Biochemist: The target is the flagellar motor protein MotB from Paraflavitalea sp. BL16E: MEVKTKSDSLNMVLTNNLTRSLSREELKEVDVQVLKGVVYISLADNMLYKSGSYEVNERAEQTLSKIAKIIMDYRDYDVLIEGNTDNVPINTANEQMRNIRNNWDLSALRATSVALYLQEHFGVDPKRLTAGGRGEWNPLVANDTELGKQRNRRTQIIITPKLDQFMDLIDKAPEE

The starting binder is a nanobody, numbered sequentially along its chain: EVQLVESGGGLVQAGGSLRLSCVASGITLGLDNYAWYRQPPGNERDWVATISDVGLYYADSVKGRFTVSRDNAKNTLYLQMNSLEPEDTATYYCWDIQRWIWGQGTLVTVSS

In silico complex, binder last:
């Protein structure tokens, strides 16, 4: 049985348009998934940020511009930017990290930097943006290998229907 | 056909001023988001300034020296560049962010 809601169709169009705009190299660093009417765009932190920092790396400009275009084209959606870390504590001896207490702070500051970048470089309406950090407490995989830690060091740009649109989808969604 | 055409570039001495224009045709600028970028010789395109409905934003390297504006009656974006430095030498492009349309660029050369 195929589930075809309005939100699923729009989210598939959104996902296809974003995926087509990304280069082959960008597709290696960007993952796009749709889950329950929500689009998750996951980006590796080593692509987004300067090393040991929450400052957005200018190499991310082209990728973020394509995401910004999608965000602006689909005006009826809200955007949550969610920072995530591995389980390695902050090295307080690092001068750039001196005022960052823990992975909660780092992830929140990184998410904020992406939100500001979208607003300032591309003019995304700040009323649609929320920035937040999850620290180390939303791992994608176990933190028991360096590869697992690398996969957990990610920032998600999460595109959701606005509350009214979300309630409409829940009311009309098929059971199961 | 939608086009953006930049003009106003040229040779100017350090400390001087130029005003770049970006004329839109086939669309109305309105309150849409537009940006100025520049490409120094042999380098990648760098962001310069953005004008949006909610604000004006500038790269740190140009804050206080450059001003972006638009004149909807003339369907034109402007970049006023003051206190020019040799490091400002570049081809300047305007960009319609939502339509993904770039202008062809206008060259600014700042001599010492």
């Amino acid at each position: 049985m195929e589930v075809k809601t309005k939100s699923d169709s729009l989210n598939m169009v959104l996902t296809n348009n974003l995926t087509r705009s990304l280069s082959r190299e960008e597709l290696k660093e960007v993952d796009v998934q749709v889950l329950k009417g929500v689009v998750y765009i996951s980006l590796a932190d080593n692509m987004l940020y300067k090393s040991g920092s929450y400052e957005v790396n200018e190499r991310a400009e082209q990728t973020l511009s394509k995401i910004a275009k999608i965000i602006m084209d689909y005006r009826d959606y809200d955007v949550l930017i969610e920072g995530n870390t591995d389980n390695v504590p902050i090295n307080t001896a690092n001068e750039q990290m001196r005022n960052i207490r823990n992975n909660w702070d780092l992830s929140a500051l990184r998410a904020t930097s992406v939100a500001l970048y979208l607003q300032e470089h591309f003019g995304v309406d700040p009323k649609r943006l929320t920035a937040g950090g999850r620290g180390e407490w939303n791992p994608l995989v176990a933190n028991d290998t360096e590869l697992g830690k690398q996969r957990n060091r990610r920032t998600q740009i999460i595109i959701t229907p606005k509350l009214d649109q979300f309630m409409d989808l829940i009311d009309k969604a098929p059971e199961e | 056909e939608v086009q953006l055409v930049e003009s106003g570039g040229g040779l100017v001495q350090a400390g001087g001023s130029l005003r770049l224009s970006c004329v839109a045709s086939g669309i109305t600028l309105g309150l849409d988001n537009y940006a100025w970028y520049r490409q120094p010789p042999g380098n990648e395109r760098d962001w310069v300034a953005t004008i949006s409905d909610v604000g004006l934003y500038y790269a740190d390297s140009v804050k206080g020296r450059f001003t972006v504006s638009r004149d909807n009656a003339k369907n034109t974006l402007y970049l006023q560049m003051n206190s020019l430095e040799p490091e400002d030498t570049a081809t300047y492009y305007c960009w319609d962010i939502q339509r993904w349309i770039w202008g062809q660029g206008t060259l600014v050369t700042v001599s010492s």

Structural biologist: Every structure and every effect on binding here is a computational prediction, not a measurement.

Biochemist: The first round is V54T in the binder's CDR2, where valine rests against the target's P126. Does it undermine what the starting design already does well?

Structural biologist: No, it is predicted to build on it, and becomes the current lead. Threonine still touches P126. Its hydroxyl may suit the edge of a polar target loop, though no new contact explains the gain.

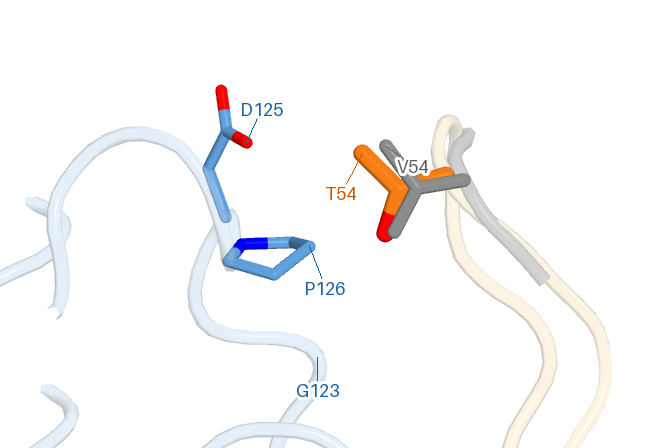
V54T beside target G123, D125 and P126, with the old side chain gray, the new one orange and target residues blue. Here and below, any dashes link polar atoms that lie close in one sampled model; the description keeps to bonds found in a majority of the models.

Biochemist: Y57R replaces a CDR2 tyrosine that hydrogen-bonds to target Q119 and lies against Q119 and E120. Does the variant retain, exceed or fall short of the current lead's binding?

Structural biologist: It falls far short in the prediction, with no reliable placement on the target. Arginine might seem a match for E120, but a flexible, charged chain probably cannot replace the flat ring.

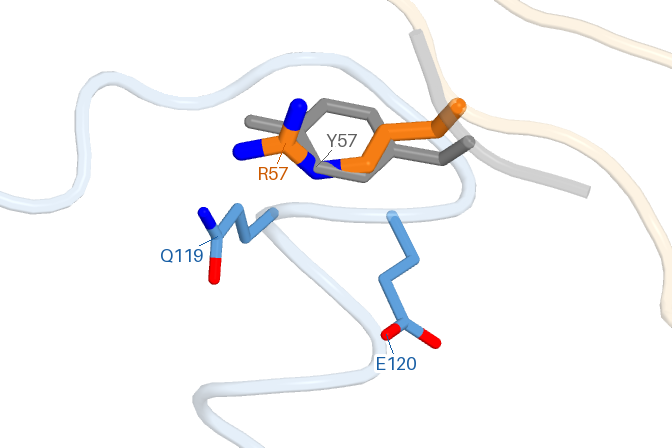
Y57R with target Q119 and E120.

Biochemist: In CDR3, Q98 hydrogen-bonds to target D73 and, through its own backbone, to K69. What is the net effect of Q98Y?

Structural biologist: A predicted net loss. Tyrosine keeps both bonds and adds packing against target M72 and D73, so the contacts don't explain it. Touching more of the target is not automatically better.

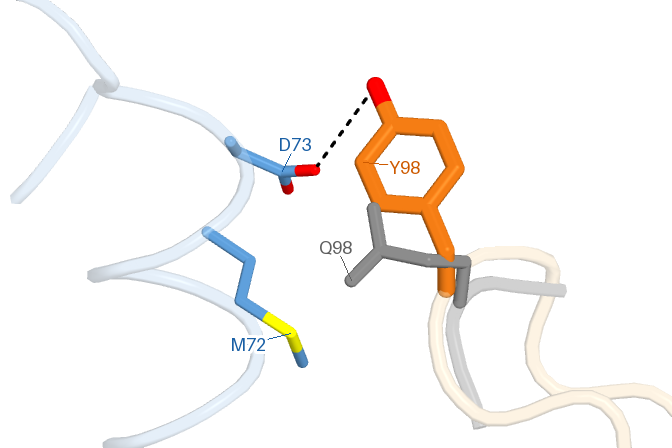
Q98Y with target M72 and D73.

Biochemist: Next door, binder I97 sits against target F122. Could I97Q weaken the interaction?

Structural biologist: Yes, it is predicted to weaken it greatly, and no convincing complex emerges. I infer that the phenylalanine needs a nonpolar partner, since burying an amide is costly without hydrogen bonds to compensate.

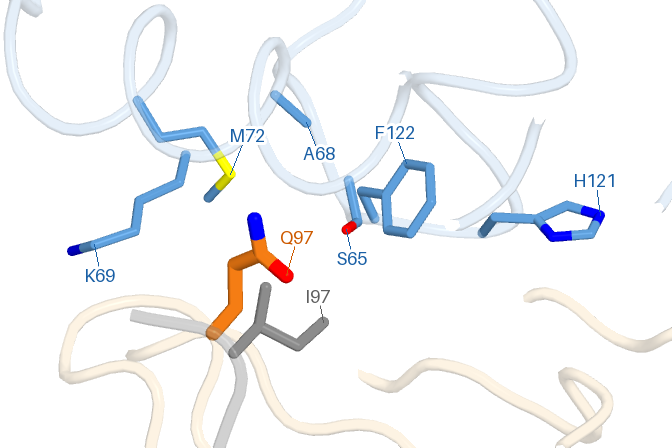
I97Q with target residues including M72, H121 and F122.

Biochemist: Binder T54 touches target P126. Is binding better after T54I, or not?

Structural biologist: Not better; it is computed to be worse, so threonine stays. Isoleucine still meets P126. Like valine, it branches right beside the backbone and has no hydroxyl, a combination that may suit this spot poorly.

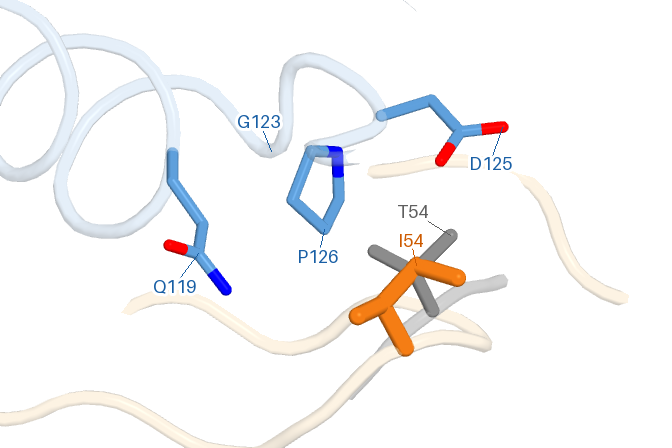
T54I with target Q119, G123, D125 and P126.

Biochemist: T54H+Q98M changes both the threonine against target P126 and the glutamine bonded to K69 and D73. Does this variant hold on more tightly?

Structural biologist: Seemingly yes, by the prediction, and both substitutions enter the current lead. H54 hydrogen-bonds to the backbone of target G123 and V124 and nestles against G123, D125 and P126. M98 keeps the backbone bond to K69 and trades the D73 bond for nonpolar contact with M72. Either could help, and this round cannot separate them.

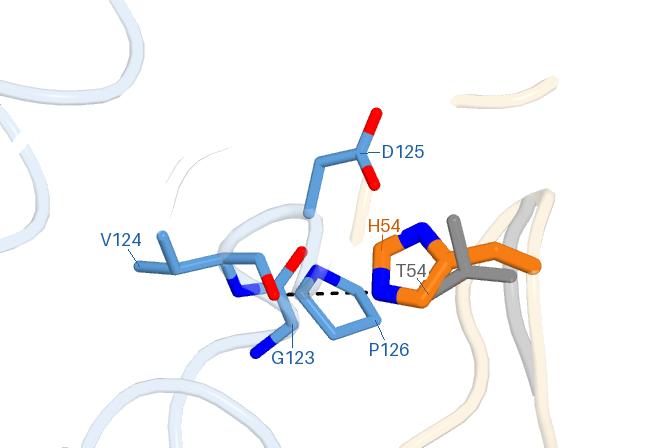
T54H with target G123, V124, D125 and P126.

Biochemist: In CDR2, T50 lies against target H121 and hydrogen-bonds to the backbone of E120 and H121, while S52 only grazes G123. Does T50L+S52Y undermine what the current lead does well?

Structural biologist: Yes, severely, according to the prediction, which finds no dependable binding arrangement. Leucine cannot make threonine's side-chain hydrogen bonds, and tyrosine may crowd the target loop. Either or both could be responsible.

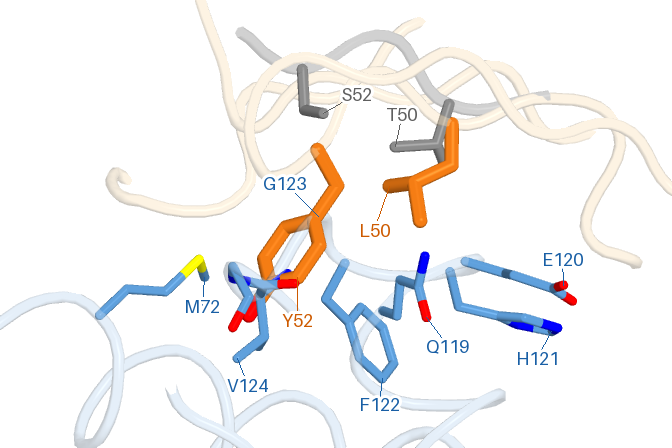
T50L+S52Y laid onto the earlier design's pose, with target residues including E120, H121, F122 and G123.

Biochemist: S52L+H54V alters that serine near G123 and the histidine contacting the target from G123 to P126. Does it retain, exceed or fall short of the current lead's binding?

Structural biologist: It is predicted to fall far short, again without a trustworthy docked position. The starting design accommodated V54, and both pairs that enlarge S52 fare badly, so I suspect crowding at 52. That substitution is not isolated, though.

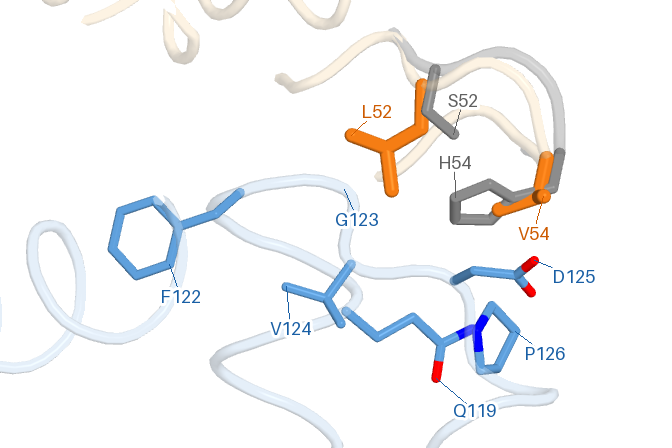
S52L+H54V laid onto the earlier design's pose, with target residues including G123, V124, D125 and P126.

Biochemist: A35, in CDR1, makes only glancing contact with target H121. What is the net effect of A35Q?

Structural biologist: A computed net gain, and it joins the current lead. Glutamine itself only brushes H121 and F122, but binder W95 now reaches target S65, and I97 reaches M72. Perhaps it helps CDR3 settle against that helix. Framework D46 also comes near target E58, a like-charge pairing unlikely to help.

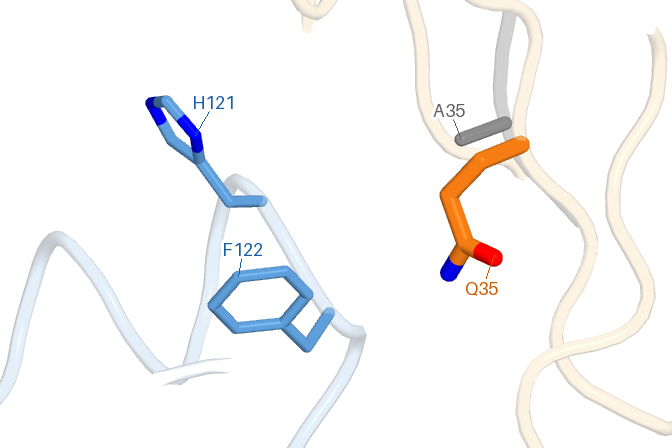
A35Q with target H121 and F122.

Biochemist: Binder I97 now rests on both M72 and F122 of the target. Could I97H weaken the interaction?

Structural biologist: Yes, the predicted weakening is large. Histidine keeps those neighbours, adds S65, A68 and K69, and hydrogen-bonds to the S65 backbone, while binder T50 loses its packing on H121 and D46 moves away from E58. As with glutamine, a polar group seems ill-suited to this hydrophobic patch.

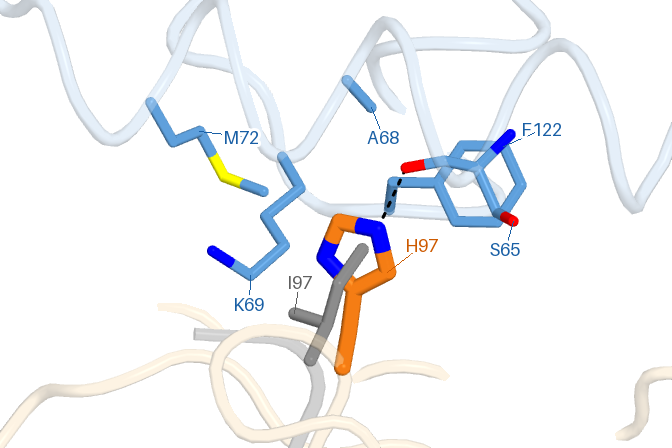
I97H with target S65, A68, K69, M72 and F122.

Biochemist: W95, also in CDR3, contacts target S65 and F122. Is binding better after W95I, or not?

Structural biologist: No, it is modelled as much worse. Isoleucine makes no consistent contact, binder T50 loses its packing on H121, and H54 loses its bond to G123. Being hydrophobic is apparently insufficient here. The broad indole ring probably spans the gap and steadies neighbouring contacts.

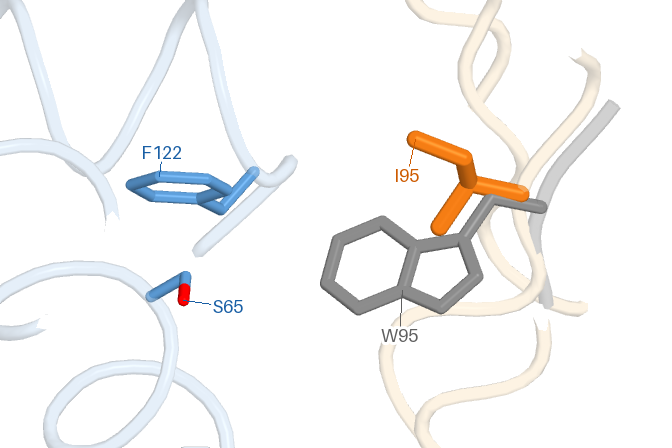
W95I with target S65 and F122.

Biochemist: H54A removes the ring that bonds to the backbone of target G123 and V124 and touches G123, D125 and P126. Does the variant hold on more tightly?

Structural biologist: Seemingly not; its predicted grip stays similar, and the current lead keeps histidine. Alanine touches only P126, and D46 is no longer close to E58. The histidine's hydrogen bonds seem dispensable, perhaps because water can satisfy those backbone groups equally well.

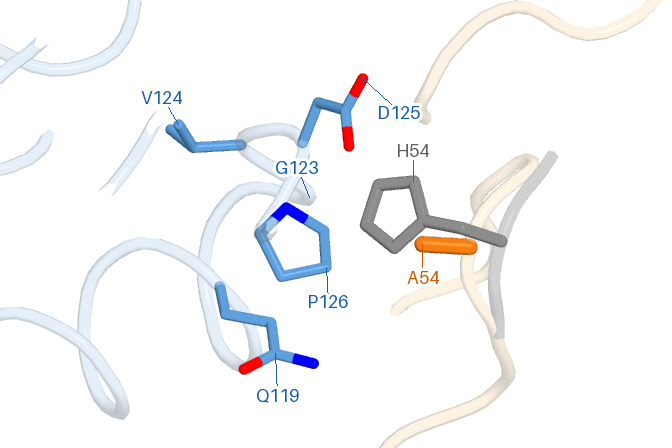
H54A with target Q119, G123, V124, D125 and P126.

Biochemist: Binder Y57 still bonds to target Q119 and covers Q119 and E120. Does Y57D undermine what the current lead does well?

Structural biologist: Yes, the predicted damage is large, with no credible pose. Aspartate loses the ring and could repel E120. Since arginine also fares badly, charge of either sign looks a poor replacement for aromatic packing.

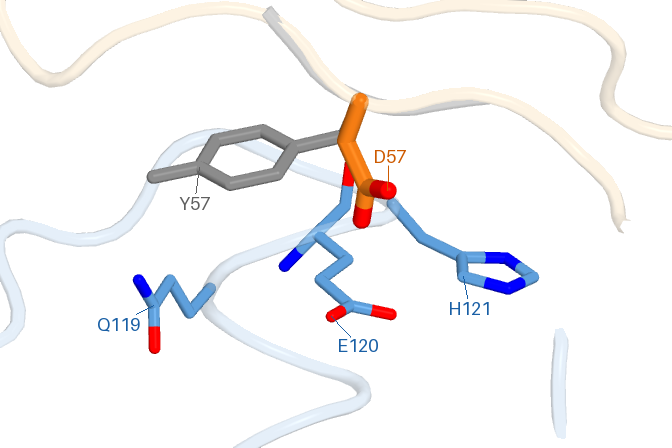
Y57D laid onto the earlier design's pose, with target Q119, E120 and H121.

Biochemist: H54L+Y57A replaces the histidine along target G123 to P126 and the tyrosine on Q119 and E120. Does it retain, exceed or fall short of the current lead's binding?

Structural biologist: It falls short in the prediction. L54 touches only D125, and A57 keeps contact with E120 but loses Q119. The missing tyrosine is my suspect, although this pair alone cannot establish that.

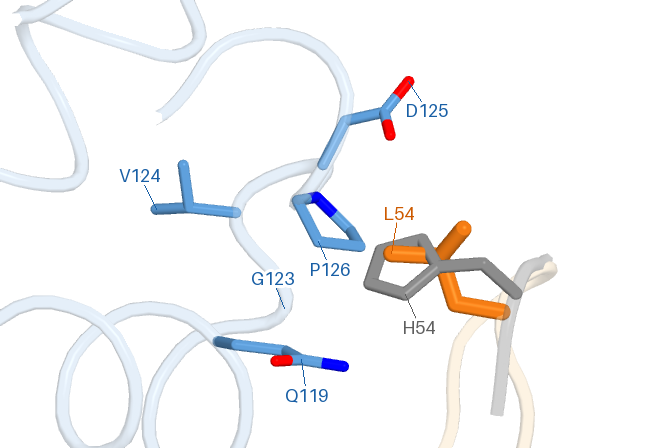
H54L with target Q119, G123, V124, D125 and P126.

Biochemist: What is the net effect of H54L alone, replacing the histidine that bonds to target G123 and V124?

Structural biologist: Essentially no net effect is predicted, so the current lead stands. Leucine again touches only D125. That points to Y57A as the cause of the previous loss, and supports the idea that position 54 can do without those hydrogen bonds.

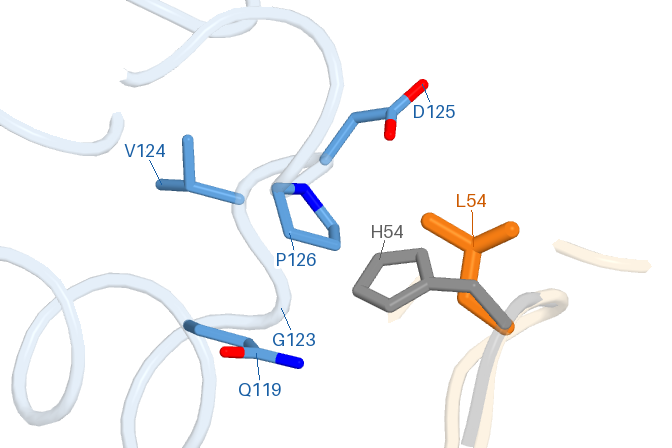
H54L with target Q119, G123, V124, D125 and P126.

Biochemist: Which design comes out best overall?

Structural biologist: The one carrying A35Q+V54H+Q98M relative to the start. Its interface is modelled with confidence, and it is predicted to bind far better than the starting design.

Its sequence is: EVQLVESGGGLVQAGGSLRLSCVASGITLGLDNYQWYRQPPGNERDWVATISDHGLYYADSVKGRFTVSRDNAKNTLYLQMNSLEPEDTATYYCWDIMRWIWGQGTLVTVSS

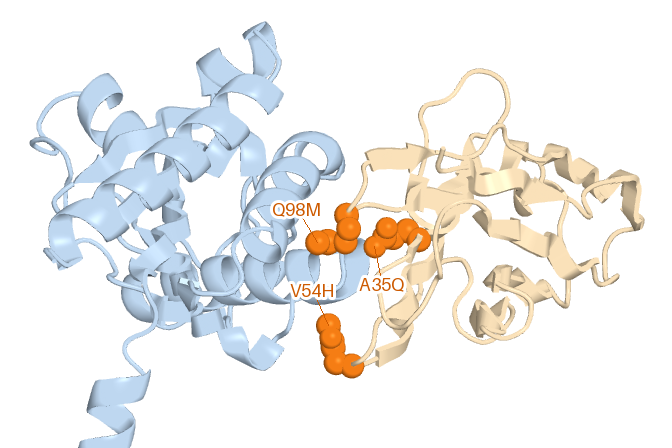
The whole final complex, target pale blue and binder pale orange, with side chains that differ from the start shown as orange spheres.

Biochemist: So what does this target want from a binder?

Structural biologist: The predictions favor a large aromatic at binder position 95 and a nonpolar side chain at 97, together covering target F122 and reaching S65 and M72. They also favor tyrosine at 57, against Q119 and E120. Glutamine beats alanine at 35, probably indirectly. Methionine at 98 fits beside M72, though its own contribution is not isolated.

Position 54 is more forgiving. Histidine, alanine and leucine perform alike, while valine and isoleucine trail threonine in the earlier designs. Keeping T50 for its bonds to the target backbone, and keeping 52 small, looks prudent, although that rests on paired substitutions.

The remaining contacts are untested. Binder N33 bonds to the backbone of target F122 and G123, Y37 bonds to E61, W47 lies against E120 and H121, and W100 rests on S65, K66 and K69.

The predictions argue against polar residues at 97, a smaller aliphatic residue at 95, charge or truncation at 57, and tyrosine at 98. They favor preserving the aromatic and nonpolar contacts over simply adding hydrogen bonds.